The target is an HTH marR-type domain-containing protein from Bacilli, possibly just one domain of it.

Target sequence: MSLYEQVKRINEAEYTINRLVFKHYKQYLNSGITTQQAVLLDIVYLLKRITVGEIAIEMNISSSAVSQLIAKLEKKQYIKREVNPQNRREVFITLDDKGMEYFKKQDYVEQQVADKIYSKLSSIEIDELERIVNKLREIAMKEL

Starting binder: MLLFDIRVMFAAYKVAQEIKEISKSGSENSKEEIEELIRSVEVAARRYFGSGSPGIFRLVEEFLKE

This is the structural model for those sequences.
């Protein structure tokens, strides 16, 4: 069996793991928001406090399109507007309760995968996995 | 890779579902809507999930077969 064929089998096994986890948790993670709304949420989550203009730059879409996404997410309590107490003309977009819940659910699934799957590896096995992946990352950074 | 990211898997699923809905609508704007959707995913992948979210569109293709 060639190296190429072995790498293919590794990739297929990884894909299988991903599909099993997804199938098991997809209803739990289902939020009823669109992809563009989810992208906006990710940006707000990463940057914490951000203006409409900054979101428009990050998403490479118009401020009008951002405002429409924000209106829908605000109505569903994923995000909220907060006036900057230092400058009342400046309004920040931050997470609301449903937005925090959305990310908490993602964190929970990641914890479940560690607890149910990765915990079945010995400490030696998990250490070797981490070492190998880091080595592949270093090789890729150098060769590509 | 040896690692997986449930966020990438779920994002690909959502994109596939939205493509299916756009296609069922029969809209003359379907191609433009799908292109805008793909662009949004590429921006997010490039900016917030690290350089190159490899295989997300391959995952989209797999979910479209369902």
């Amino acid at each position: 069996m060639s190296l190429y064929e072995q790498v293919k089998r590794i990739n297929e096994a990884e894909y299988t793991i991903n599909r099993l986890v997804f199938k098991h948790y997809k209803q739990y993670l289902n939020s009823g928001i669109t992809t563009q709304q989810a992208v906006l949420l990710d940006i707000v989550y990463l940057l914490k406090r951000i203006t409409v203009g900054e979101i428009a730059i990050e998403m490479n879409i118009s401020s009008s399109a951002v405002s429409q996404l924000i209106a829908k997410l605000e109505k569903k309590q994923y995000i909220k507007r907060e006036v900057n107490p230092q400058n009342r003309r400046e309004v920040f977009i931050t997470l609301d309760d449903k937005g925090m819940e959305y990310f908490k659910k993602q964190d929970y699934v990641e914890q479940q995968v560690a607890d149910k799957i990765y915990s079945k590896l010995s400490s030696i096995e998990i250490d070797e996995l981490e070492r190998i992946v880091n080595k592949l990352r270093e090789i890729a950074m150098k060769e590509l | 890779m040896l690692l997986f990211d449930i966020r990438v898997m779920f994002a690909a699923y959502k994109v596939a579902q939205e493509i299916k809905e756009i296609s069922k609508s029969g809209s003359e704007n379907s191609k433009e809507e799908i292109e805008e959707l793909i662009r949004s995913v590429e921006v997010a992948a490039r900016r917030y999930f690290g350089s190159g979210s490899p295989g997300i569109f391959r995952l989209v293709e797999e979910f479209l077969k369902e």

All structures and binding effects here are model predictions, so experiments might tell a different story.

The first variant changes the binder's tyrosine 48 to leucine. The tyrosine rests against the target's Ile43 and Leu46 and hydrogen bonds to its Glu58. The change is predicted to be tolerated, though not adopted. Leucine only grazes target Asp42, suggesting that the ring's contacts are dispensable.

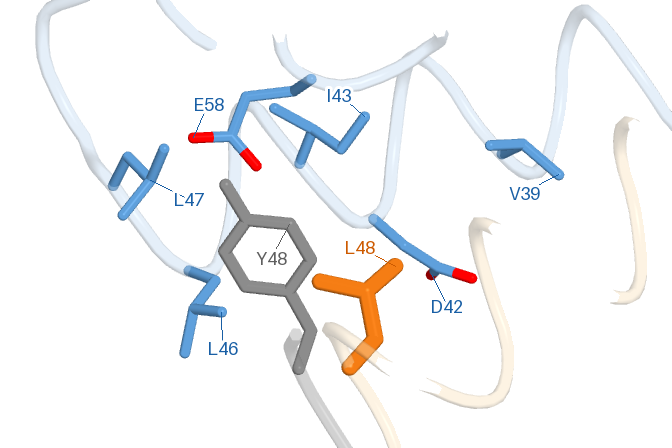
Tyrosine 48 to leucine near target Asp42, Ile43, Leu46 and Glu58, with the old side chain gray, the new one orange and target residues blue. Throughout, dashed lines are the polar contacts of just the one model drawn; the text goes by what most predictions agree on, which may be fewer bonds.

Next come isoleucine 6 to valine and glutamate 36 to methionine. Ile6, in the binder's first helix, contacts target Val21, Phe22 and Val109, while Glu36, in the second, brushes target Gln36. Predicted binding is about the same, and the parent sequence stays. The shorter valine keeps only Val21, and methionine remains peripheral.

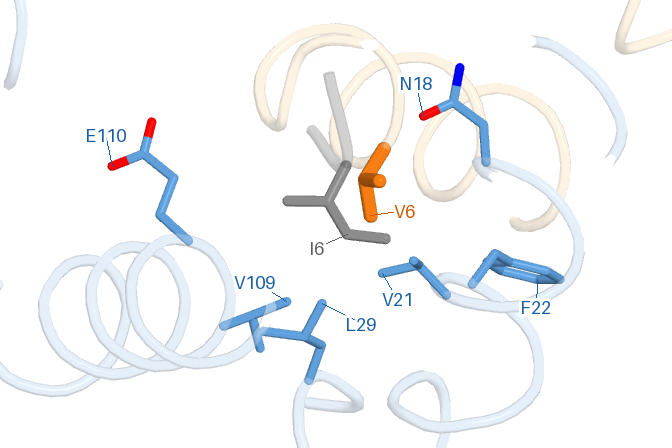
Isoleucine 6 to valine beside target Val21, Phe22 and Val109.

Another variant pairs tyrosine 48 to lysine with glutamate 66 to glutamine, replacing the ring on target Ile43 and Leu46 and the acid that pairs with target Arg19. The score hardly moves, so neither is kept. Lysine forms a salt bridge with target Asp42 while glutamine gives up the one with Arg19, and the two effects may cancel.

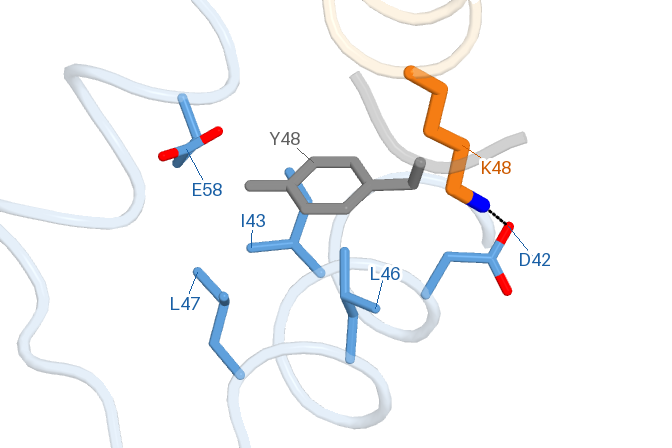
Tyrosine 48 to lysine near target Asp42, Ile43 and Glu58.

Phenylalanine 4 to glycine, glutamate 36 to arginine and leucine 37 to phenylalanine arrive together. Phe4, in the binder's opening loop, covers target Asn18 and Val21, Glu36 skims target Gln36, and Leu37 meets target Thr35. The set is predicted to diminish binding, and no reliable bound structure emerges. Lost packing at position 4 or crowding at 37 could be responsible.

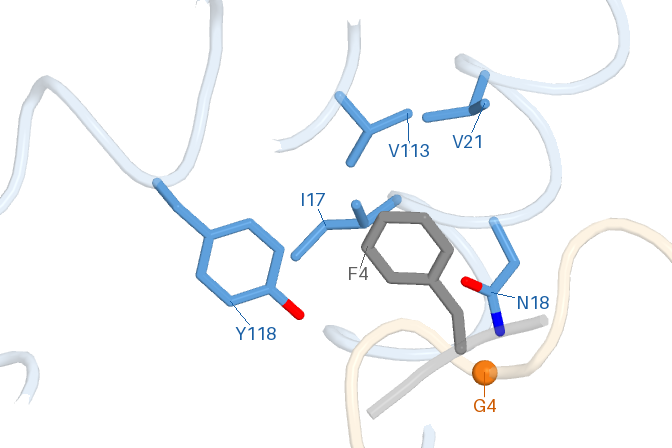
Phenylalanine 4 to glycine beside target Asn18 and Val21.

The next changes are tyrosine 13 to isoleucine, glutamate 18 to asparagine and serine 40 to aspartate. Tyr13 lies on target Phe22, Glu18 hydrogen bonds to the backbone and side chain of target Thr35, and Ser40 bonds to target Gln36. Predicted binding is far weaker, and the binder cannot be placed with confidence. Losing the acid at 18 is one plausible cause, since carboxylates are strong hydrogen bond acceptors, but no change is isolated.

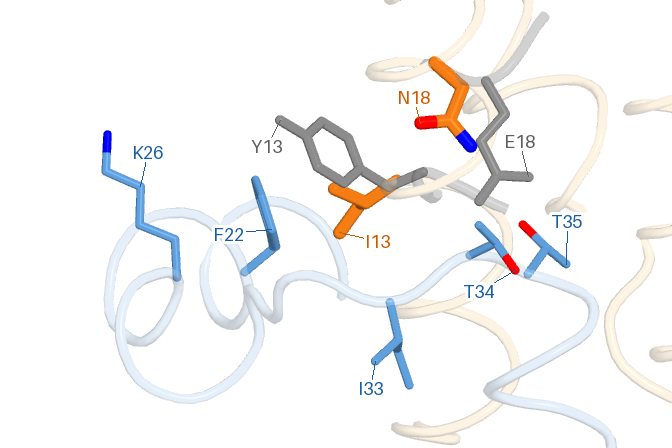
Glutamate 18 to asparagine and tyrosine 13 to isoleucine near target Phe22, Thr34 and Thr35.

Lysine 14 to tyrosine replaces a side chain that hydrogen bonds to the backbone of Ile33, in a target loop. This variant is inferior by the score. Its binding geometry is uncertain, so there are no dependable contacts to explain why.

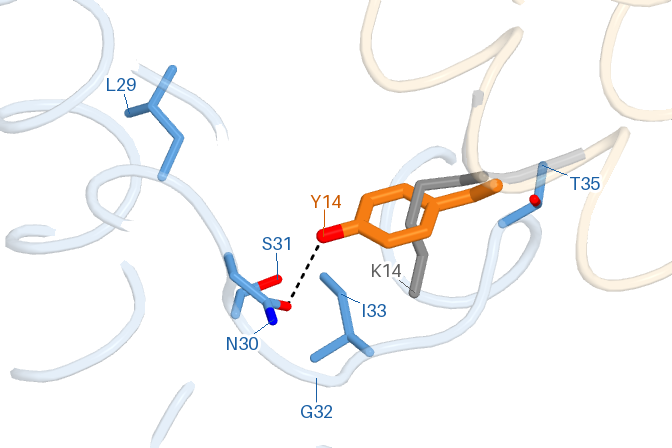
Lysine 14 to tyrosine beside the target's Asn30 to Ile33 loop.

In the second helix, valine 43 to threonine alters a contact with target Met59. The change is predicted to be neutral and is not retained. Threonine has nearly valine's shape, which probably lets it keep that contact.

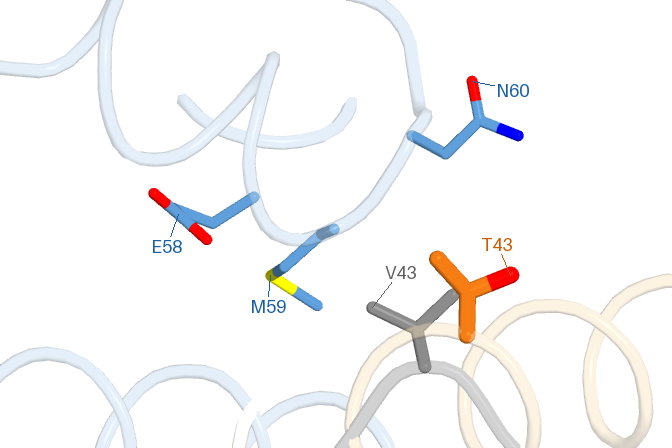
Valine 43 to threonine next to target Met59.

Valine 15 to alanine, serine 40 to alanine and glutamate 62 to aspartate each shrink a side chain. Val15 grazes target Thr35, Ser40 bonds to target Gln36, and Glu62, in the third helix, leans on target Tyr15. Together they are predicted to boost binding, and this becomes the parent sequence. Ala15 makes a backbone hydrogen bond to Thr35, Ala40 sits lightly against the target, and Asp62 hydrogen bonds to Tyr15. Binder Ile6 also shifts toward target Leu29 and Gln106, so smaller residues may let the whole binder settle differently.

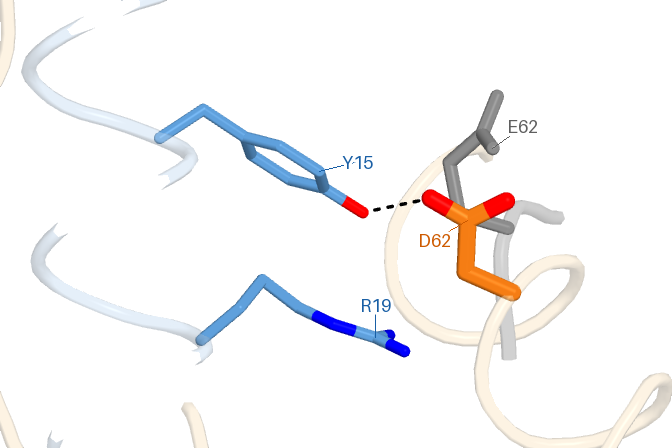
Glutamate 62 to aspartate near target Tyr15 and Arg19.

Arginine 58 to tyrosine replaces a third-helix residue that forms a salt bridge with target Glu12 and lies against target Tyr15. The change is predicted to be damaging. Tyrosine finds no lasting contact, probably because it lacks arginine's charge and flexible reach.

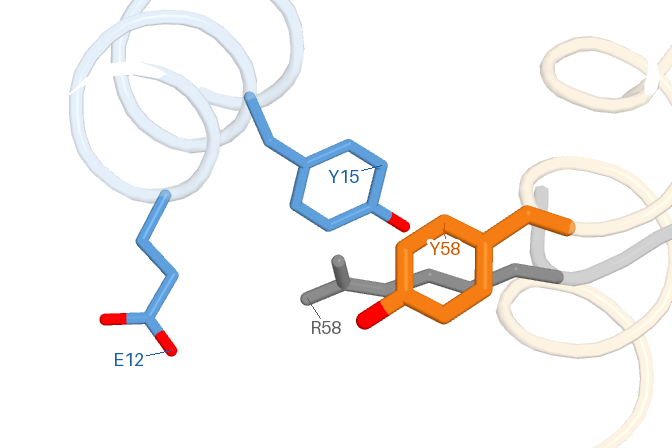
Arginine 58 to tyrosine beside target Glu12 and Tyr15.

Phenylalanine 10 to leucine concerns a first-helix residue nestled against target Phe22, Leu29 and Tyr102. Predicted binding is stronger, and the change joins the parent sequence. Leucine contacts target Phe22 and Gln106, while binder Lys14 gains a hydrogen bond to target Ser31 and packing against Ile33. A smaller hydrophobic group may help this helix sit closer to the loop.

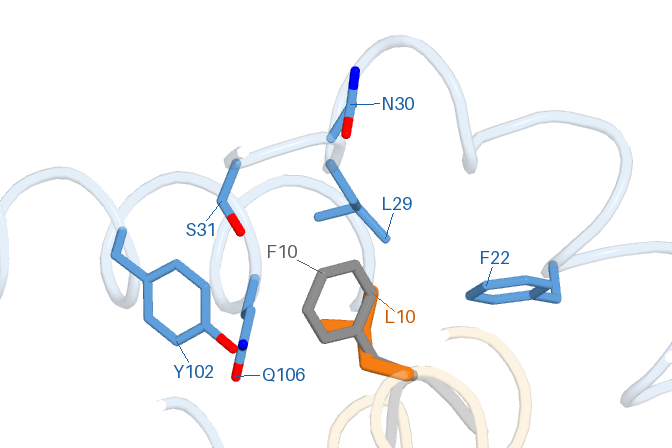
Phenylalanine 10 to leucine among target Phe22, Leu29, Tyr102 and Gln106.

Alanine 11 to valine comes with tyrosine 48 to asparagine. Ala11 scarcely reaches target Thr35 and Val39, and Tyr48 by now has no consistent partner. The pair is superior by the score, and both carry forward. Val11 presses against Val39, while Asn48 stays out of contact. The added hydrophobic packing is the likelier explanation, although neither change is tested alone.

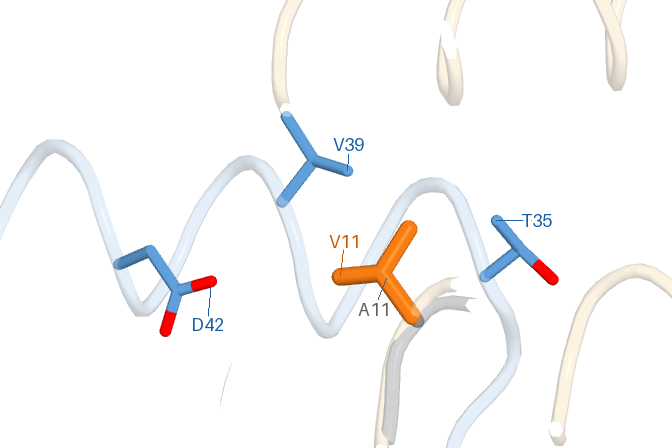
Alanine 11 to valine near target Thr35 and Val39.

Leucine 37 to tyrosine and alanine 40 to phenylalanine put rings on the second helix, where Leu37 meets target Thr35 and Ala40 skims Thr35, Gln36 and Val39. The variant is far inferior by the score. Tyr37 does hydrogen bond to Thr35, and Phe40 reaches as far as target Met59 and Ile61. However, binder Val43 loses its packing on Val39 and Met59, and binder Arg47 loses its salt bridge to target Glu58. The extra bulk seems to displace the helix.

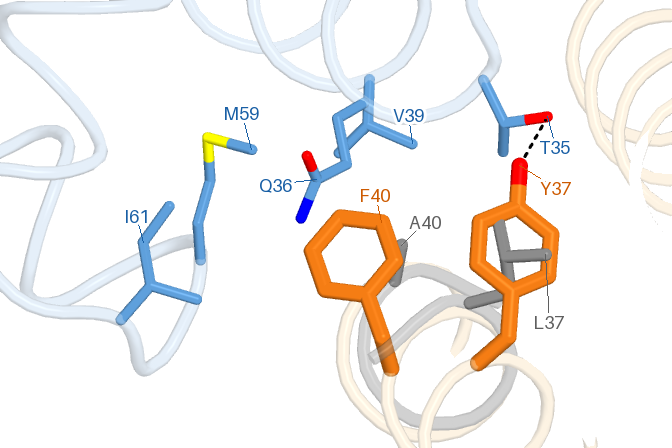
Alanine 40 to phenylalanine and leucine 37 to tyrosine near target Thr35, Gln36, Val39 and Met59.

The following variant combines isoleucine 6 to valine, alanine 15 to isoleucine and glutamate 66 to arginine. Ile6 touches target Leu29 and Gln106, Ala15 bonds through the backbone to target Thr35, and Glu66 pairs with target Arg19. These changes are predicted to diminish binding sharply. Val6 and Ile15 preserve those contacts, but Arg66 puts a positive charge beside Arg19, and binder Val11 loses target Val39. Repulsion and bulk at position 15 are both suspects.

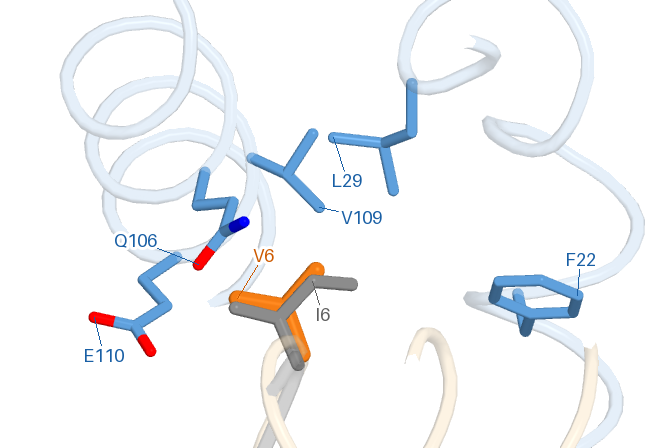
Isoleucine 6 to valine near target Leu29, Gln106 and Glu110.

Lysine 14 to tyrosine returns, with glutamate 18 to aspartate and leucine 37 to valine. All three old residues touch target Thr35, and Lys14 also hydrogen bonds to target Ser31 and Ile33. The combination is predicted to be advantageous and becomes the parent sequence. Tyr14 bonds to the Ser31 backbone and lies across target Ile33, Thr35 and Ala38. Asp18 preserves the hydrogen bonds to Thr35, and Val37 still touches it. Since this tyrosine fared worse in the starting binder, its effect appears to depend on context, perhaps on room made by smaller neighbors.

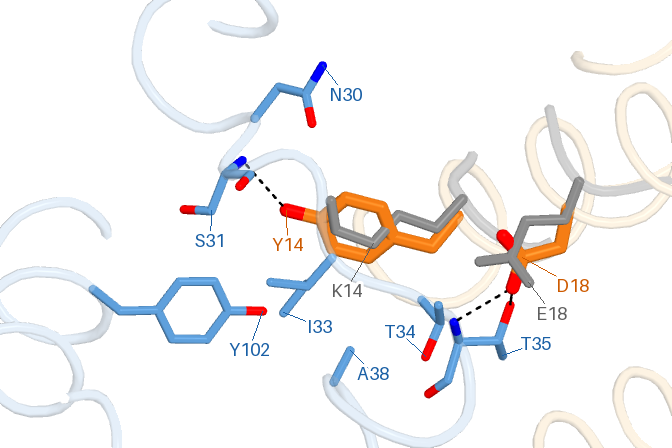
Lysine 14 to tyrosine and glutamate 18 to aspartate near target Ser31, Ile33, Thr35 and Ala38.

Lysine 24 to arginine, valine 43 to threonine and leucine 59 to methionine are tried together. Lys24 has no stable partner, Val43 contacts target Val39 and Met59, and Leu59 contacts target Tyr15. Predicted binding is essentially unchanged, and the parent sequence stands. Arg24 remains out of contact, Thr43 keeps Val39, and the new methionine still meets Tyr15, as one might expect of such similar side chains.

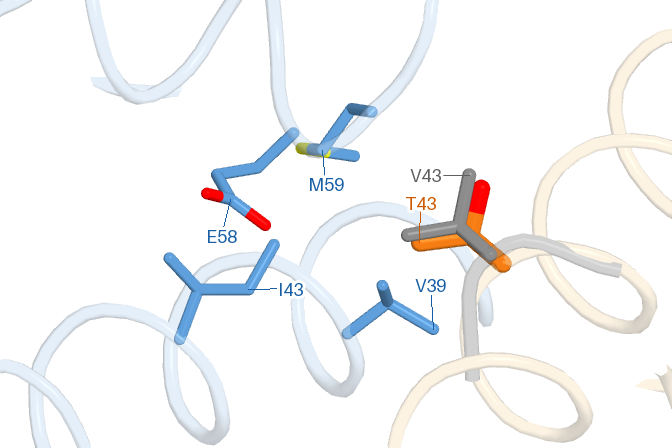
Valine 43 to threonine near target Val39 and Met59.

Valine 43 to threonine appears again, with arginine 47 to leucine and asparagine 48 to leucine. Val43 sits on target Val39 and Met59, Arg47 touches target Ile43 and pairs with its Glu58, and Asn48 is unengaged. The set is predicted to be tolerated but is not kept. Thr43 holds valine's contacts, and Leu48 hardly reaches the target. Leu47 packs against target Asp42, Ile43 and Leu46, which may offset the missing salt bridge.

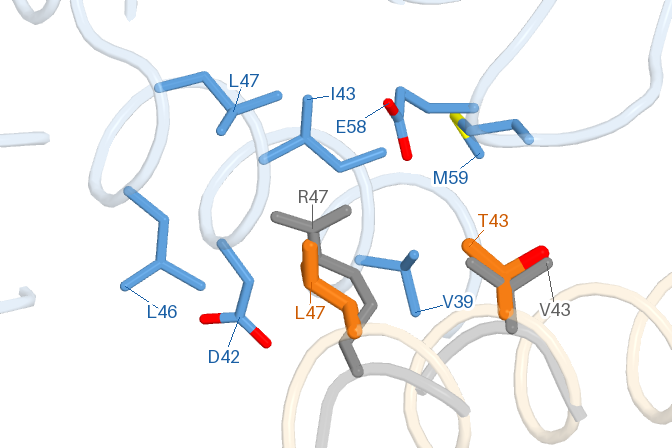
Valine 43 to threonine and arginine 47 to leucine near target Val39, Ile43, Leu46 and Glu58.

Leucine 2 to arginine accompanies methionine 9 to asparagine. Leu2 brushes target Tyr118, while Met9 lies along target Asn18, Arg19 and Phe22. The variant scores level with the parent sequence, which remains. Arg2 only grazes target Glu14, and Asn9 keeps Phe22 while hydrogen bonding to Asn18.

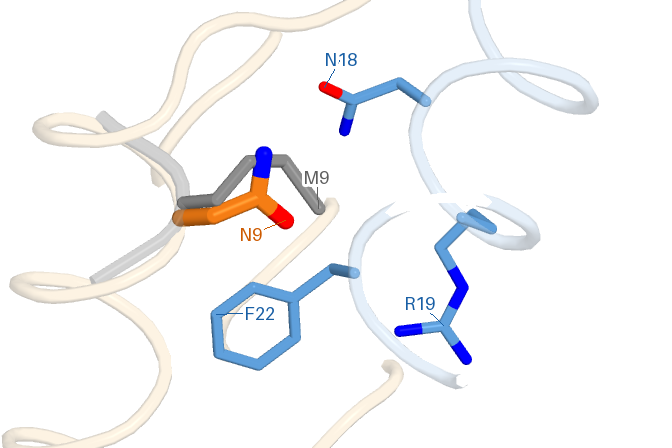
Methionine 9 to asparagine beside target Asn18, Arg19 and Phe22.

Valine 43 to proline is paired with aspartate 62 to glutamate. Val43 contacts target Val39 and Met59, and Asp62 hydrogen bonds to target Tyr15 and forms a salt bridge with its Arg19. Predicted binding is weaker. Proline keeps valine's contacts but may strain the helix, while Glu62 merely rests against Arg19 without either polar link. Either could account for the decline.

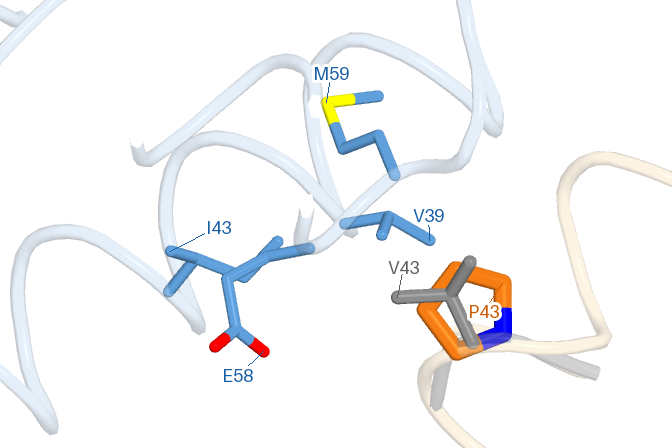
Valine 43 to proline near target Val39 and Met59.

Methionine 9 to asparagine is then tried alone, again replacing the packing on target Asn18, Arg19 and Phe22. It is predicted to make little difference and is not adopted. Asparagine bonds to Asn18 and still touches Phe22, so a polar contact can apparently substitute for some packing here.

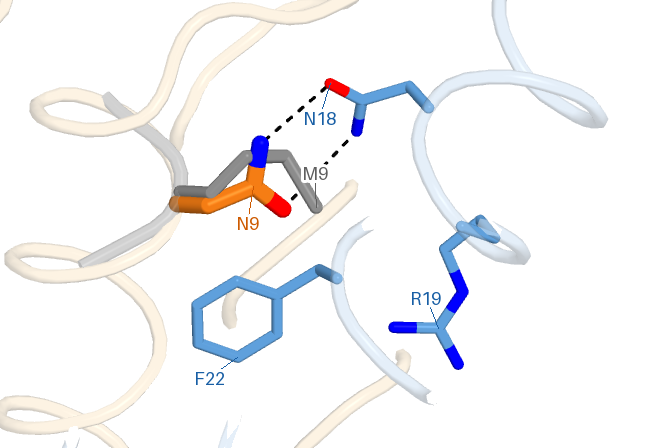
Methionine 9 to asparagine, on its own, near target Asn18, Arg19 and Phe22.

The best design is the variant that brought in Tyr14, Asp18 and Val37, and it inherits Leu10, Val11, Ala15, Ala40, Asn48 and Asp62. Its predicted binding is far stronger than the starting binder's, and its modelled interface is confident.

Final binder: MLLFDIRVMLVAYYAAQDIKEISKSGSENSKEEIEEVIRAVEVAARRNFGSGSPGIFRLVEDFLKE

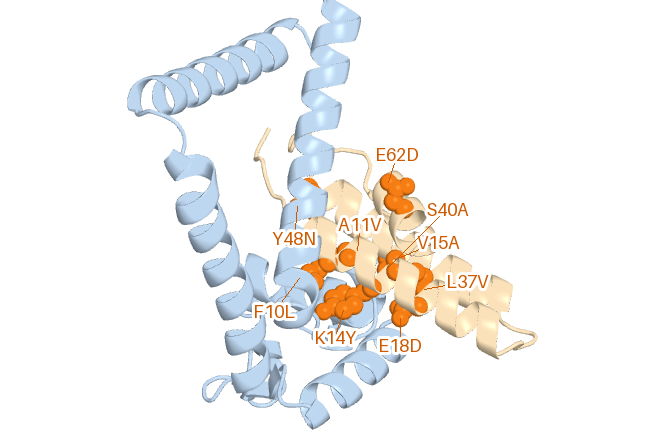
The final complex, with the target pale blue, the binder pale orange and side chains that differ from the start as orange spheres.

The predictions favor a first helix with medium-sized hydrophobic residues at binder positions 6, 10 and 11, facing target Leu29, Phe22 and Val39. Leucine over phenylalanine at 10 is the one gain traced to a single change. Around target Thr35, they favor an acid at binder position 18 and compact side chains at 15, 37 and 40, a setting that accommodates tyrosine at 14. On the third helix and tail, they favor complementary charges: binder Arg58 for target Glu12, and binder Asp62 and Glu66 for target Arg19.

Binder positions 9, 47 and 48 look more forgiving, and 43 accepts valine or threonine. The models argue against losing Arg58 and, less firmly because these came in combinations, against rings at 37 and 40, proline at 43, a positive charge at 66, and giving up the rings at 4 and 13.